Side-chain fit at a nanobody interface with a HicA family toxin

A histidine at the end of a helix marks the site considered here, on a bacterial HicA family toxin from a type II toxin-antitoxin system. Beside it lie a short strand and two proline-containing loops. The binder is a nanobody, and its structures and effects on binding are all computed, with none measured.

Target sequence: MPWCESSPVARGKLRVLSGQEVCLILERHGFRRLRQRGSHIVMQGVSPAGKTTTVPVPNHKELRTGTLLSIIRQSGVPRSEFEERPRRVEYRGEVPLRR

Starting nanobody: QVQLVESGGGLVQAGGSLRLSCAASGLDISDYLLGWFRQAPGKEREFVAAINVVGNPEYADSVKGRFTISRDNSKNTQYLQMNSLKPEDTAVYYCAASRRFIGAKLSSWDYWGQGTQVTVSS

A model of the two together, with the target as the first chain:
């Protein structure tokens, strides 16, 4: 069962991301750069229970979709963090806040 | 001003149950990793349970199978159901929240409640 569990809305389109941009997303969620080996940045996170997770991120200007999906699965960070964001519209009157 | 406010603590006999609540204001918990920690007198604060933004929980080994963490994003509240309580569960329980998905160190947690006492008598 390969999907990151993200159920609140219909799935959005994955962003076109570089390895550096993916690393920034992972860092926002508590991962740290452990080391760089050639073209890969090794990201490490430690769960609240102390379980270590490492995720290799290719340091390319554009990651293939399959590579990005693998990183999402390995990291456990919600897919929504890697999706194109729909425009947020603060509408006068009834204000639907989606997110 | 972010506030996390615990409730539901108290005195209970061993084998009993308590349900702790942690109501948040000033943040939307739906974007946060949520957790519970506890601290007994003279001991370091220790991890109890966490639940991530998608609802997947983790537990300390000492409470696995007895405690259940949950979140209700519509009420901006997290809960800790504590069953089969033992005297060694006696502690001040703190709820916490973090913007991060990963957060093993206490310093990774951005917001903390003031704590609620749980006392389990023999």
């Amino acid at each position: 069962m390969p999907w990151c569990e993200s159920s609140p809305v219909a799935r959005g389109k994955l962003r076109v991301l570089s390895g550096q941009e993916v690393c920034l997303i992972l860092e926002r969620h508590g991962f740290r750069r452990l080391r760089q080996r050639g073209s890969h940045i090794v990201m490490q996170g430690v769960s609240p229970a102390g379980k270590t997770t490492t995720v290799p991120v290719p340091n390319h200007k554009e990651l293939r979709t399959g590579t990005l999906l693998s990183i999402i699965r390995q990291s456990g960070v919600p897919r929504s963090e890697f999706e194109e964001r729909p425009r947020r519209v603060e509408y006068r009157g009834e204000v639907p806040l989606r997110r | 001003q972010v506030q996390l406010v615990e409730s539901g603590g108290g005195l209970v006999q061993a084998g009993g149950s308590l349900r702790l609540s942690c109501a948040a204001s000033g943040l939307d918990i739906s974007d946060y990793l949520l957790g519970w920690f506890r601290q007994a007198p003279g001991k370091e604060r220790e991890f109890v349970a966490a639940i991530n933004v998608v609802g997947n929980p983790e537990y300390a080994d000492s409470v696995k199978g007895r405690f259940t963490i949950s979140r209700d994003n519509s009420k901006n509240t997290q809960y800790l159901q504590m069953n089969s309580l033992k005297p060694e569960d006696t502690a001040v329980y703190y709820c916490a929240a973090s913007r991060r998905f990963i957060g093993a160190k206490l310093s990774s947690w951005d917001y903390w409640g003031q704590g609620t006492q749980v006392t389990v008598s023999s």

Residues are numbered sequentially along each chain, without an antibody numbering scheme. In the starting model, the nanobody's CDR3 loop forms backbone hydrogen bonds with that histidine, H29, and with V46 in the target's strand. Nanobody L33, F47, A50 and W109 gather around target P48, while V53 rests on target P78. Every substitution is in the nanobody, and each mutant is built from and compared with the working design, the best so far.

The first mutant combines A50M in CDR2 with I102Y in CDR3. A50 touches target P48, while I102 bonds through its backbone to target H29 and lies against G30, F31, G45, V46 and S47. The mutant ranks far worse and has no reliable bound pose. Both side chains grow, so crowding is plausible at either position.

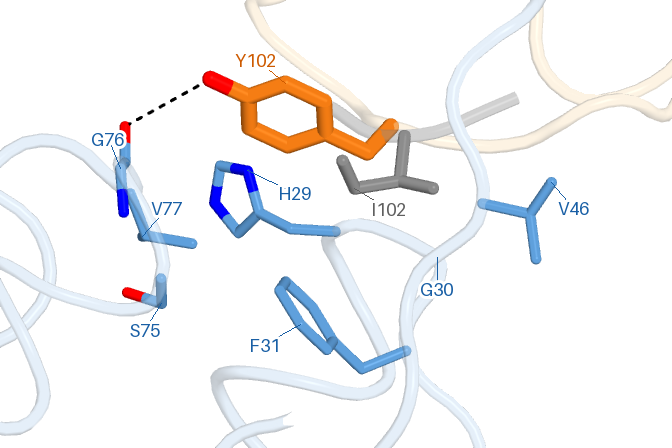
I102Y near target H29, F31 and V46, with the old side chain in gray, the new one in orange and target residues in blue. Each close-up shows one of several predicted models, with close polar atoms joined by dashes; the text follows the consensus of the predictions, so the two can differ.

R100F, A104Q and W109Y alter CDR3 residues that contact target H29, V46 and P48, respectively. Predicted affinity decreases sharply. The model cannot place this nanobody with confidence, and the loss cannot be traced to any single substitution.

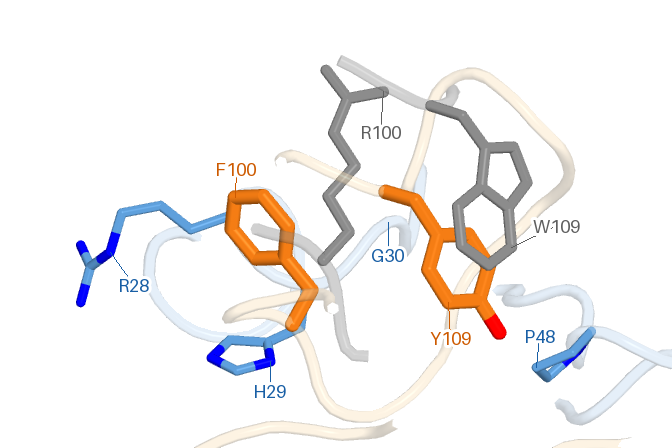
R100F and W109Y beside target R28, H29 and P48.

Next come D31E in CDR1, E58M in CDR2 and F101S in CDR3. D31 has no steady contact, E58 hydrogen-bonds to target S47 and touches A49, and F101 meets target H29 and G76, with a backbone bond to the histidine. The mutant is predicted to bind much more weakly, and its pose is uncertain. Methionine cannot reproduce the hydrogen bond of a carboxylate, which may account for part of the loss.

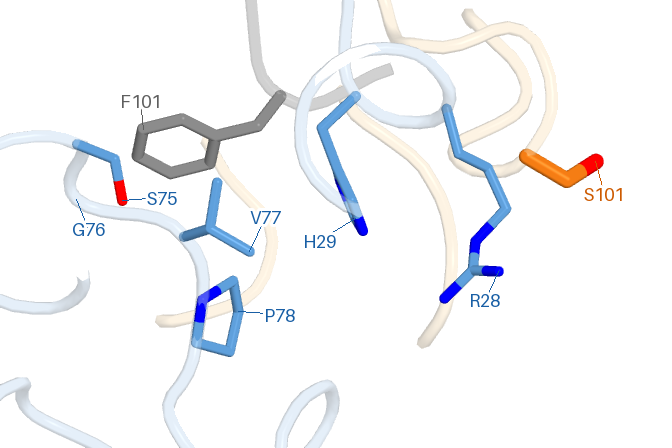
F101S, laid onto the earlier design's pose, near target H29, G76 and P78.

R100Y and G103F introduce aromatic rings where R100 leans on target H29 and G103 shares a backbone hydrogen bond with target V46. The pair ranks worse, without a dependable pose. A glycine lying so close to a strand may leave too little room for a ring, although R100Y could also be responsible.

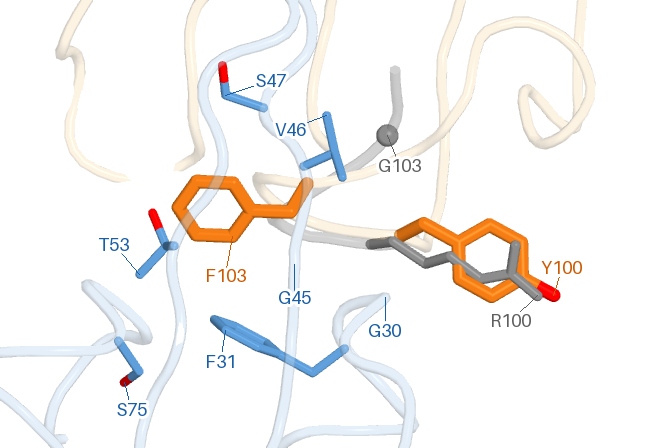
G103F and R100Y, laid onto the earlier design's pose, near target F31, V46 and S47.

I102M and A104V change the isoleucine that spans target G30, F31 and the G45 to S47 strand, and the alanine that touches target V46. Together they are predicted to stabilize the complex, and this mutant becomes the working design. M102 keeps the isoleucine's contacts and also reaches target T53, while V104 packs against target P48. Nanobody R99 gains a backbone hydrogen bond to target H29, and F101 now meets target P78. Flexible, unbranched methionine probably follows this surface more closely, though the gain belongs to the pair.

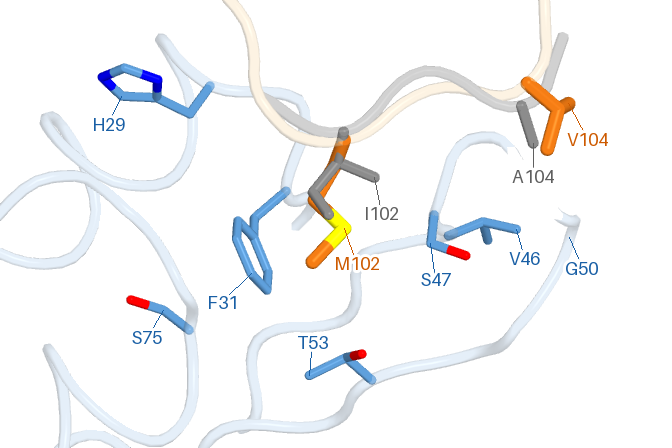
I102M and A104V among target H29, F31, V46, S47 and T53.

The mutant carrying L33N, E58A and F101I alters CDR1 packing on target P48, the hydrogen bond to target S47, and the ring against target H29 and P78. These changes are expected to reduce affinity greatly. No trustworthy pose emerges, but a polar amide seems a poor partner for a proline ring, and alanine cannot supply the glutamate's bond.

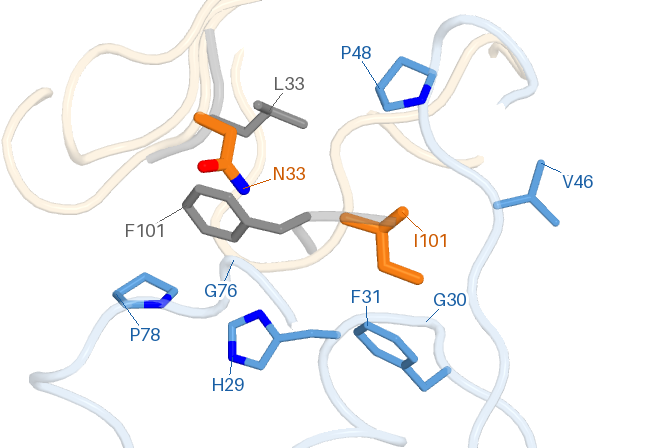
F101I and L33N, laid onto the earlier design's pose, near target H29, P48 and P78.

M102F, made alone, replaces the methionine that stretches across target G30, F31 and the strand to T53. It is predicted to bind more weakly. The phenylalanine keeps the backbone bond to target H29 and adds packing there, but loses T53. A rigid ring apparently fits less well than a pliable chain, which would also be consistent with the earlier tyrosine mutant.

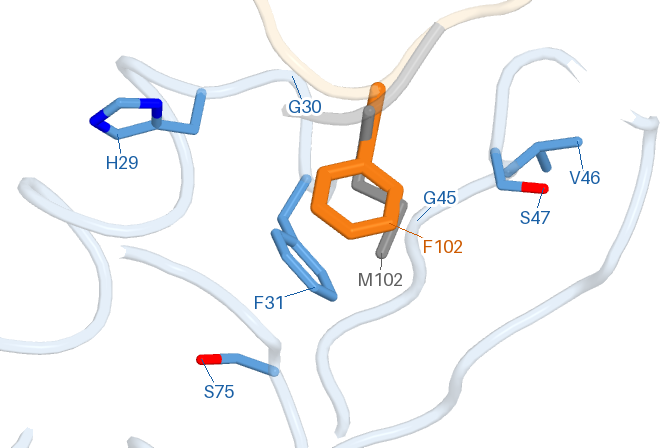
M102F beside target H29, F31, V46 and S47.

E58I, R99I and R100F exchange charged side chains for hydrophobic ones. E58 bonds to target S47, R99 makes its backbone bond to target H29, and R100 packs against the same histidine. The combination ranks far worse and cannot be positioned reliably. Losing the bond to S47 may matter, but the arginine substitutions are equally open to suspicion.

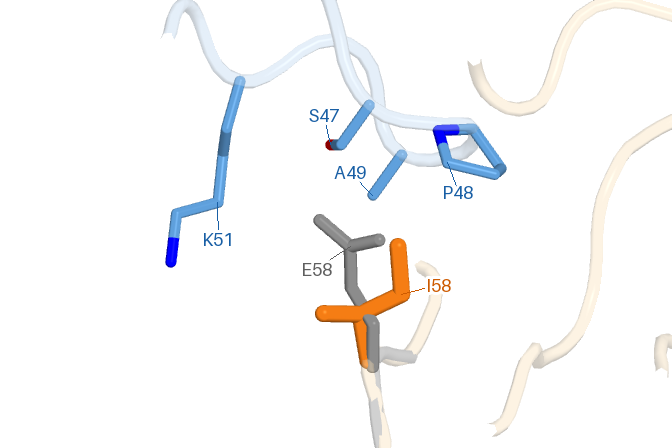
E58I, laid onto the earlier design's pose, near target S47, P48, A49 and K51.

F101A removes the ring that lies against target H29 and P78 from a residue whose backbone bonds to H29. Predicted affinity increases greatly, and the substitution enters the working design. A101 retains that bond, gains a further backbone hydrogen bond to H29, and packs against H29 and target V77. Nanobody D31 also comes to touch target P78. The ring may have been holding the loop away from the histidine. Serine is small too, but its poor result came with other substitutions, so size alone is not established as sufficient.

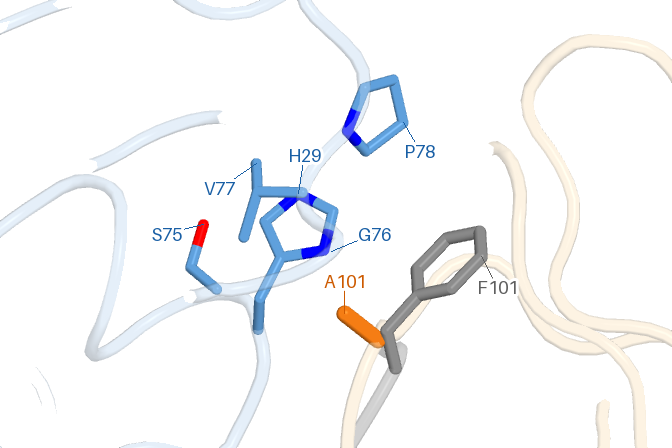
F101A beside target H29, G76, V77 and P78.

In CDR2, A50R, N52I and E58K replace residues that respectively touch target P48, graze G76 and bond to S47. The mutant is predicted to destabilize the complex severely, leaving its pose unresolved. Arginine may crowd the proline, and the charge reversal at position 58 puts a lysine in the neighborhood of target K51, where repulsion is possible.

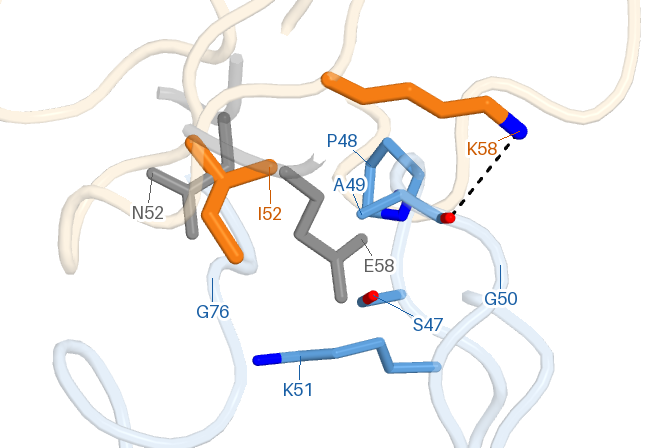
E58K and N52I near target S47, A49, K51 and G76.

G103A adds a methyl group to the residue whose backbone bonds to target V46. The ranking is essentially unchanged, and the working design keeps its glycine. A103 only brushes target V46 and P48, the backbone bond is no longer seen, and nanobody V104 loses its contact with P48. These contacts seem dispensable here, or else are offset in a way the contacts do not reveal.

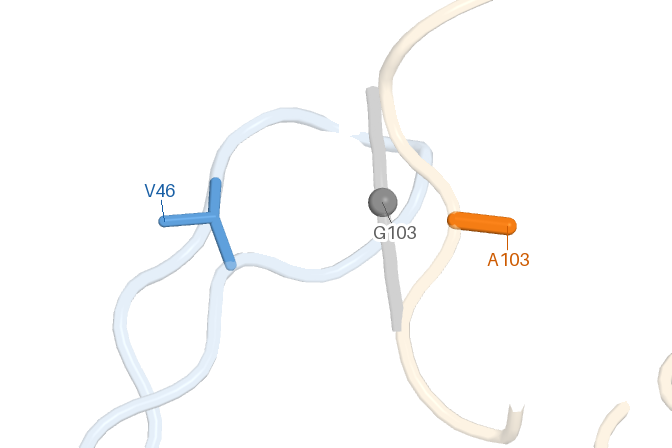
G103A next to target V46.

G103A is then combined with V104P and S108D, all in CDR3. G103 bonds to target V46, V104 packs against V46 and P48, and S108 has no steady partner. This mutant is predicted to bind more tightly, and all three substitutions are carried forward. A103 again sits lightly against the target, P104 touches V46, and D108 makes no lasting contact, so the contacts do not explain the gain. Alanine and proline may restrict the loop to a suitable shape, although a contribution from the new charge cannot be excluded.

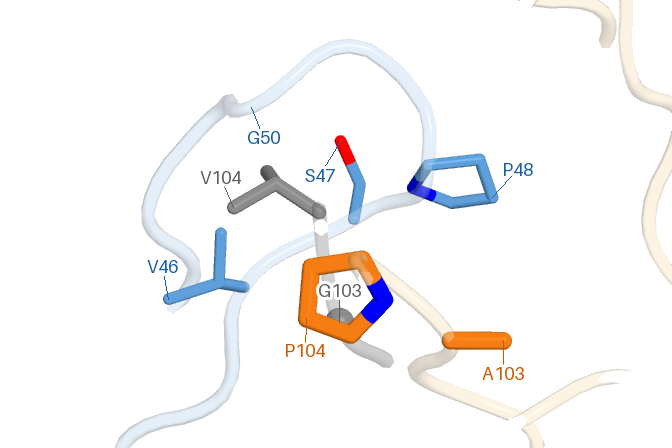
V104P and G103A beside target V46, S47 and P48.

Y59M, R100L and A103Q change a CDR2 tyrosine that grazes target A49, the arginine on target H29, and the alanine near target V46 and P48. The result ranks worse. M59 and L100 keep their predecessors' contacts, Q103 restores the backbone bond to V46, and nanobody V53 gains packing on target G76. Nothing in these contacts accounts for the decline, and recovering the V46 bond does not prevent it.

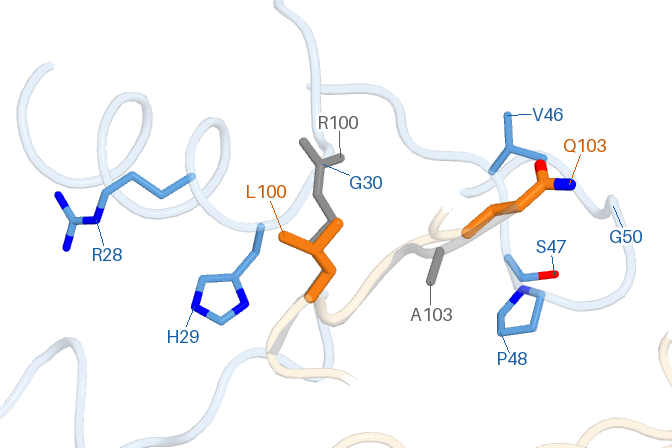
R100L and A103Q near target R28, H29, V46 and P48.

A50G and N52E modify the CDR2 residues that touch target P48 and skim target G76. Predicted affinity stays about the same, and neither is retained. G50 and E52 have no steady contacts, and nanobody L33 loses its packing on P48, while E58 gains a hydrogen bond to the backbone of target A49. The new bond may compensate for the looser packing.

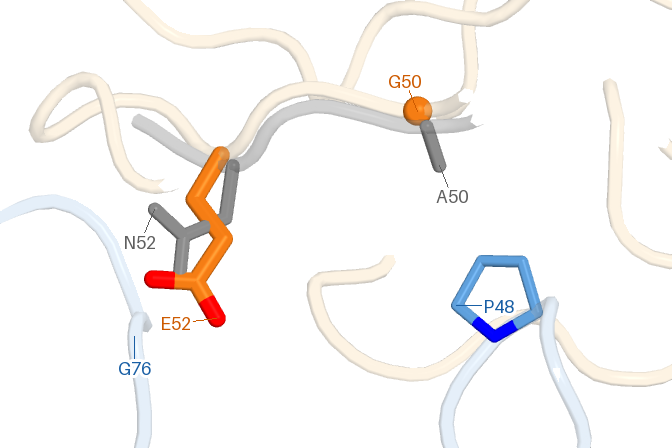
A50G and N52E with target P48 and G76.

V53L, A103M and P104L enlarge residues that rest on target P78, brush V46 and P48, and pack against V46, respectively. They are expected to reduce affinity substantially. L53 and L104 keep the same partners, while M103 bonds to V46 through its backbone and packs on P48. Elsewhere, however, nanobody A101 loses a backbone bond to target H29, and D31 loses both its packing on target P78 and a hydrogen bond it has by now formed with S80. The extra bulk may shift the nanobody enough to weaken these more distant contacts.

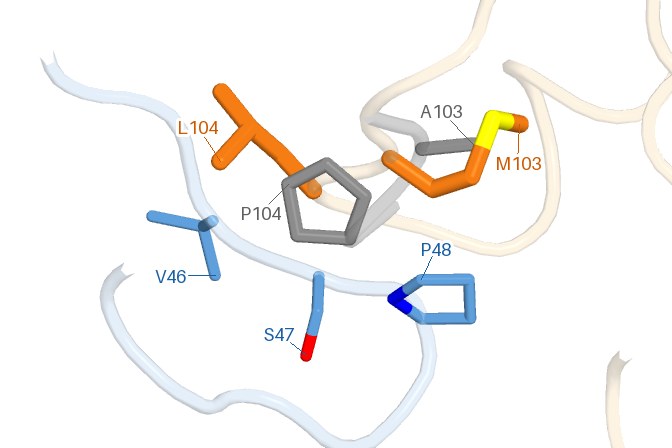
A103M and P104L beside target V46, S47 and P48.

D28E and D31E lengthen two CDR1 aspartates. D28 has no steady partner, whereas D31 touches target P78 and bonds to S80. The mutant ranks about level with the working design and is not adopted. E28 remains free, and E31 keeps the S80 bond without the P78 packing, suggesting that either acid can serve.

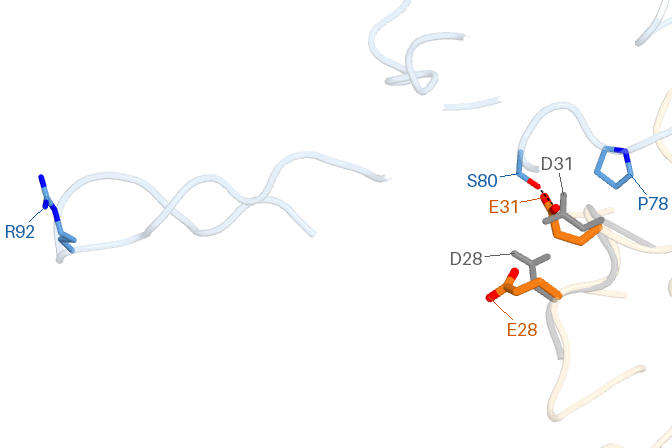
D31E and D28E near target P78, S80 and R92.

The best design overall carries F101A, I102M, G103A, A104P and S108D, all in CDR3. It ranks far better than the starting nanobody, and its interface is predicted with confidence.

Final nanobody: QVQLVESGGGLVQAGGSLRLSCAASGLDISDYLLGWFRQAPGKEREFVAAINVVGNPEYADSVKGRFTISRDNSKNTQYLQMNSLKPEDTAVYYCAASRRAMAPKLSDWDYWGQGTQVTVSS

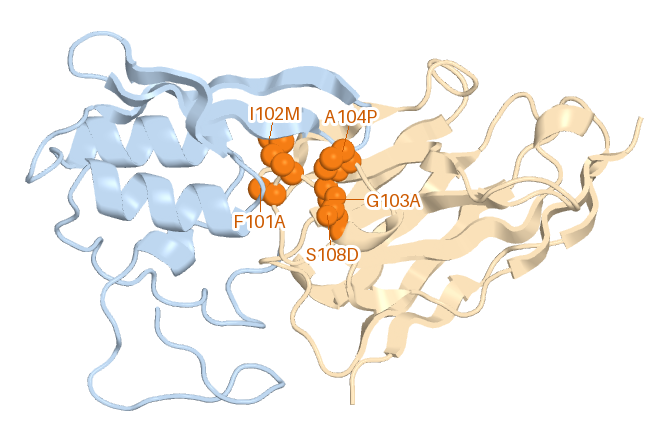
The final complex, with the target in pale blue, the nanobody in pale orange and side chains that differ from the start as orange spheres.

Against this target, the predictions favor a CDR3 whose backbone lies close to H29 at nanobody positions 99, 101 and 102. Alanine is preferred to phenylalanine at 101, the clearest gain from a single substitution. Position 102 suits a flexible hydrophobic chain, with methionine spanning target F31, the G45 to S47 strand and T53 and ranking above phenylalanine. Glycine or alanine suits 103, and proline at 104 is favored in combination with A103 and D108.

Around this core, the favored design keeps hydrophobic residues against the target's prolines, with L33, F47, A50 and W109 at P48 and V53 at P78. It also places acids by the target's serines, E58 at S47 and D31 at S80. The predictions discourage aromatic rings at 101 and 102. Bulky residues at 50, 103 and 104, and replacements of E58 or R100, also appear only in poorer mutants, though always alongside other substitutions, so those cautions are less certain.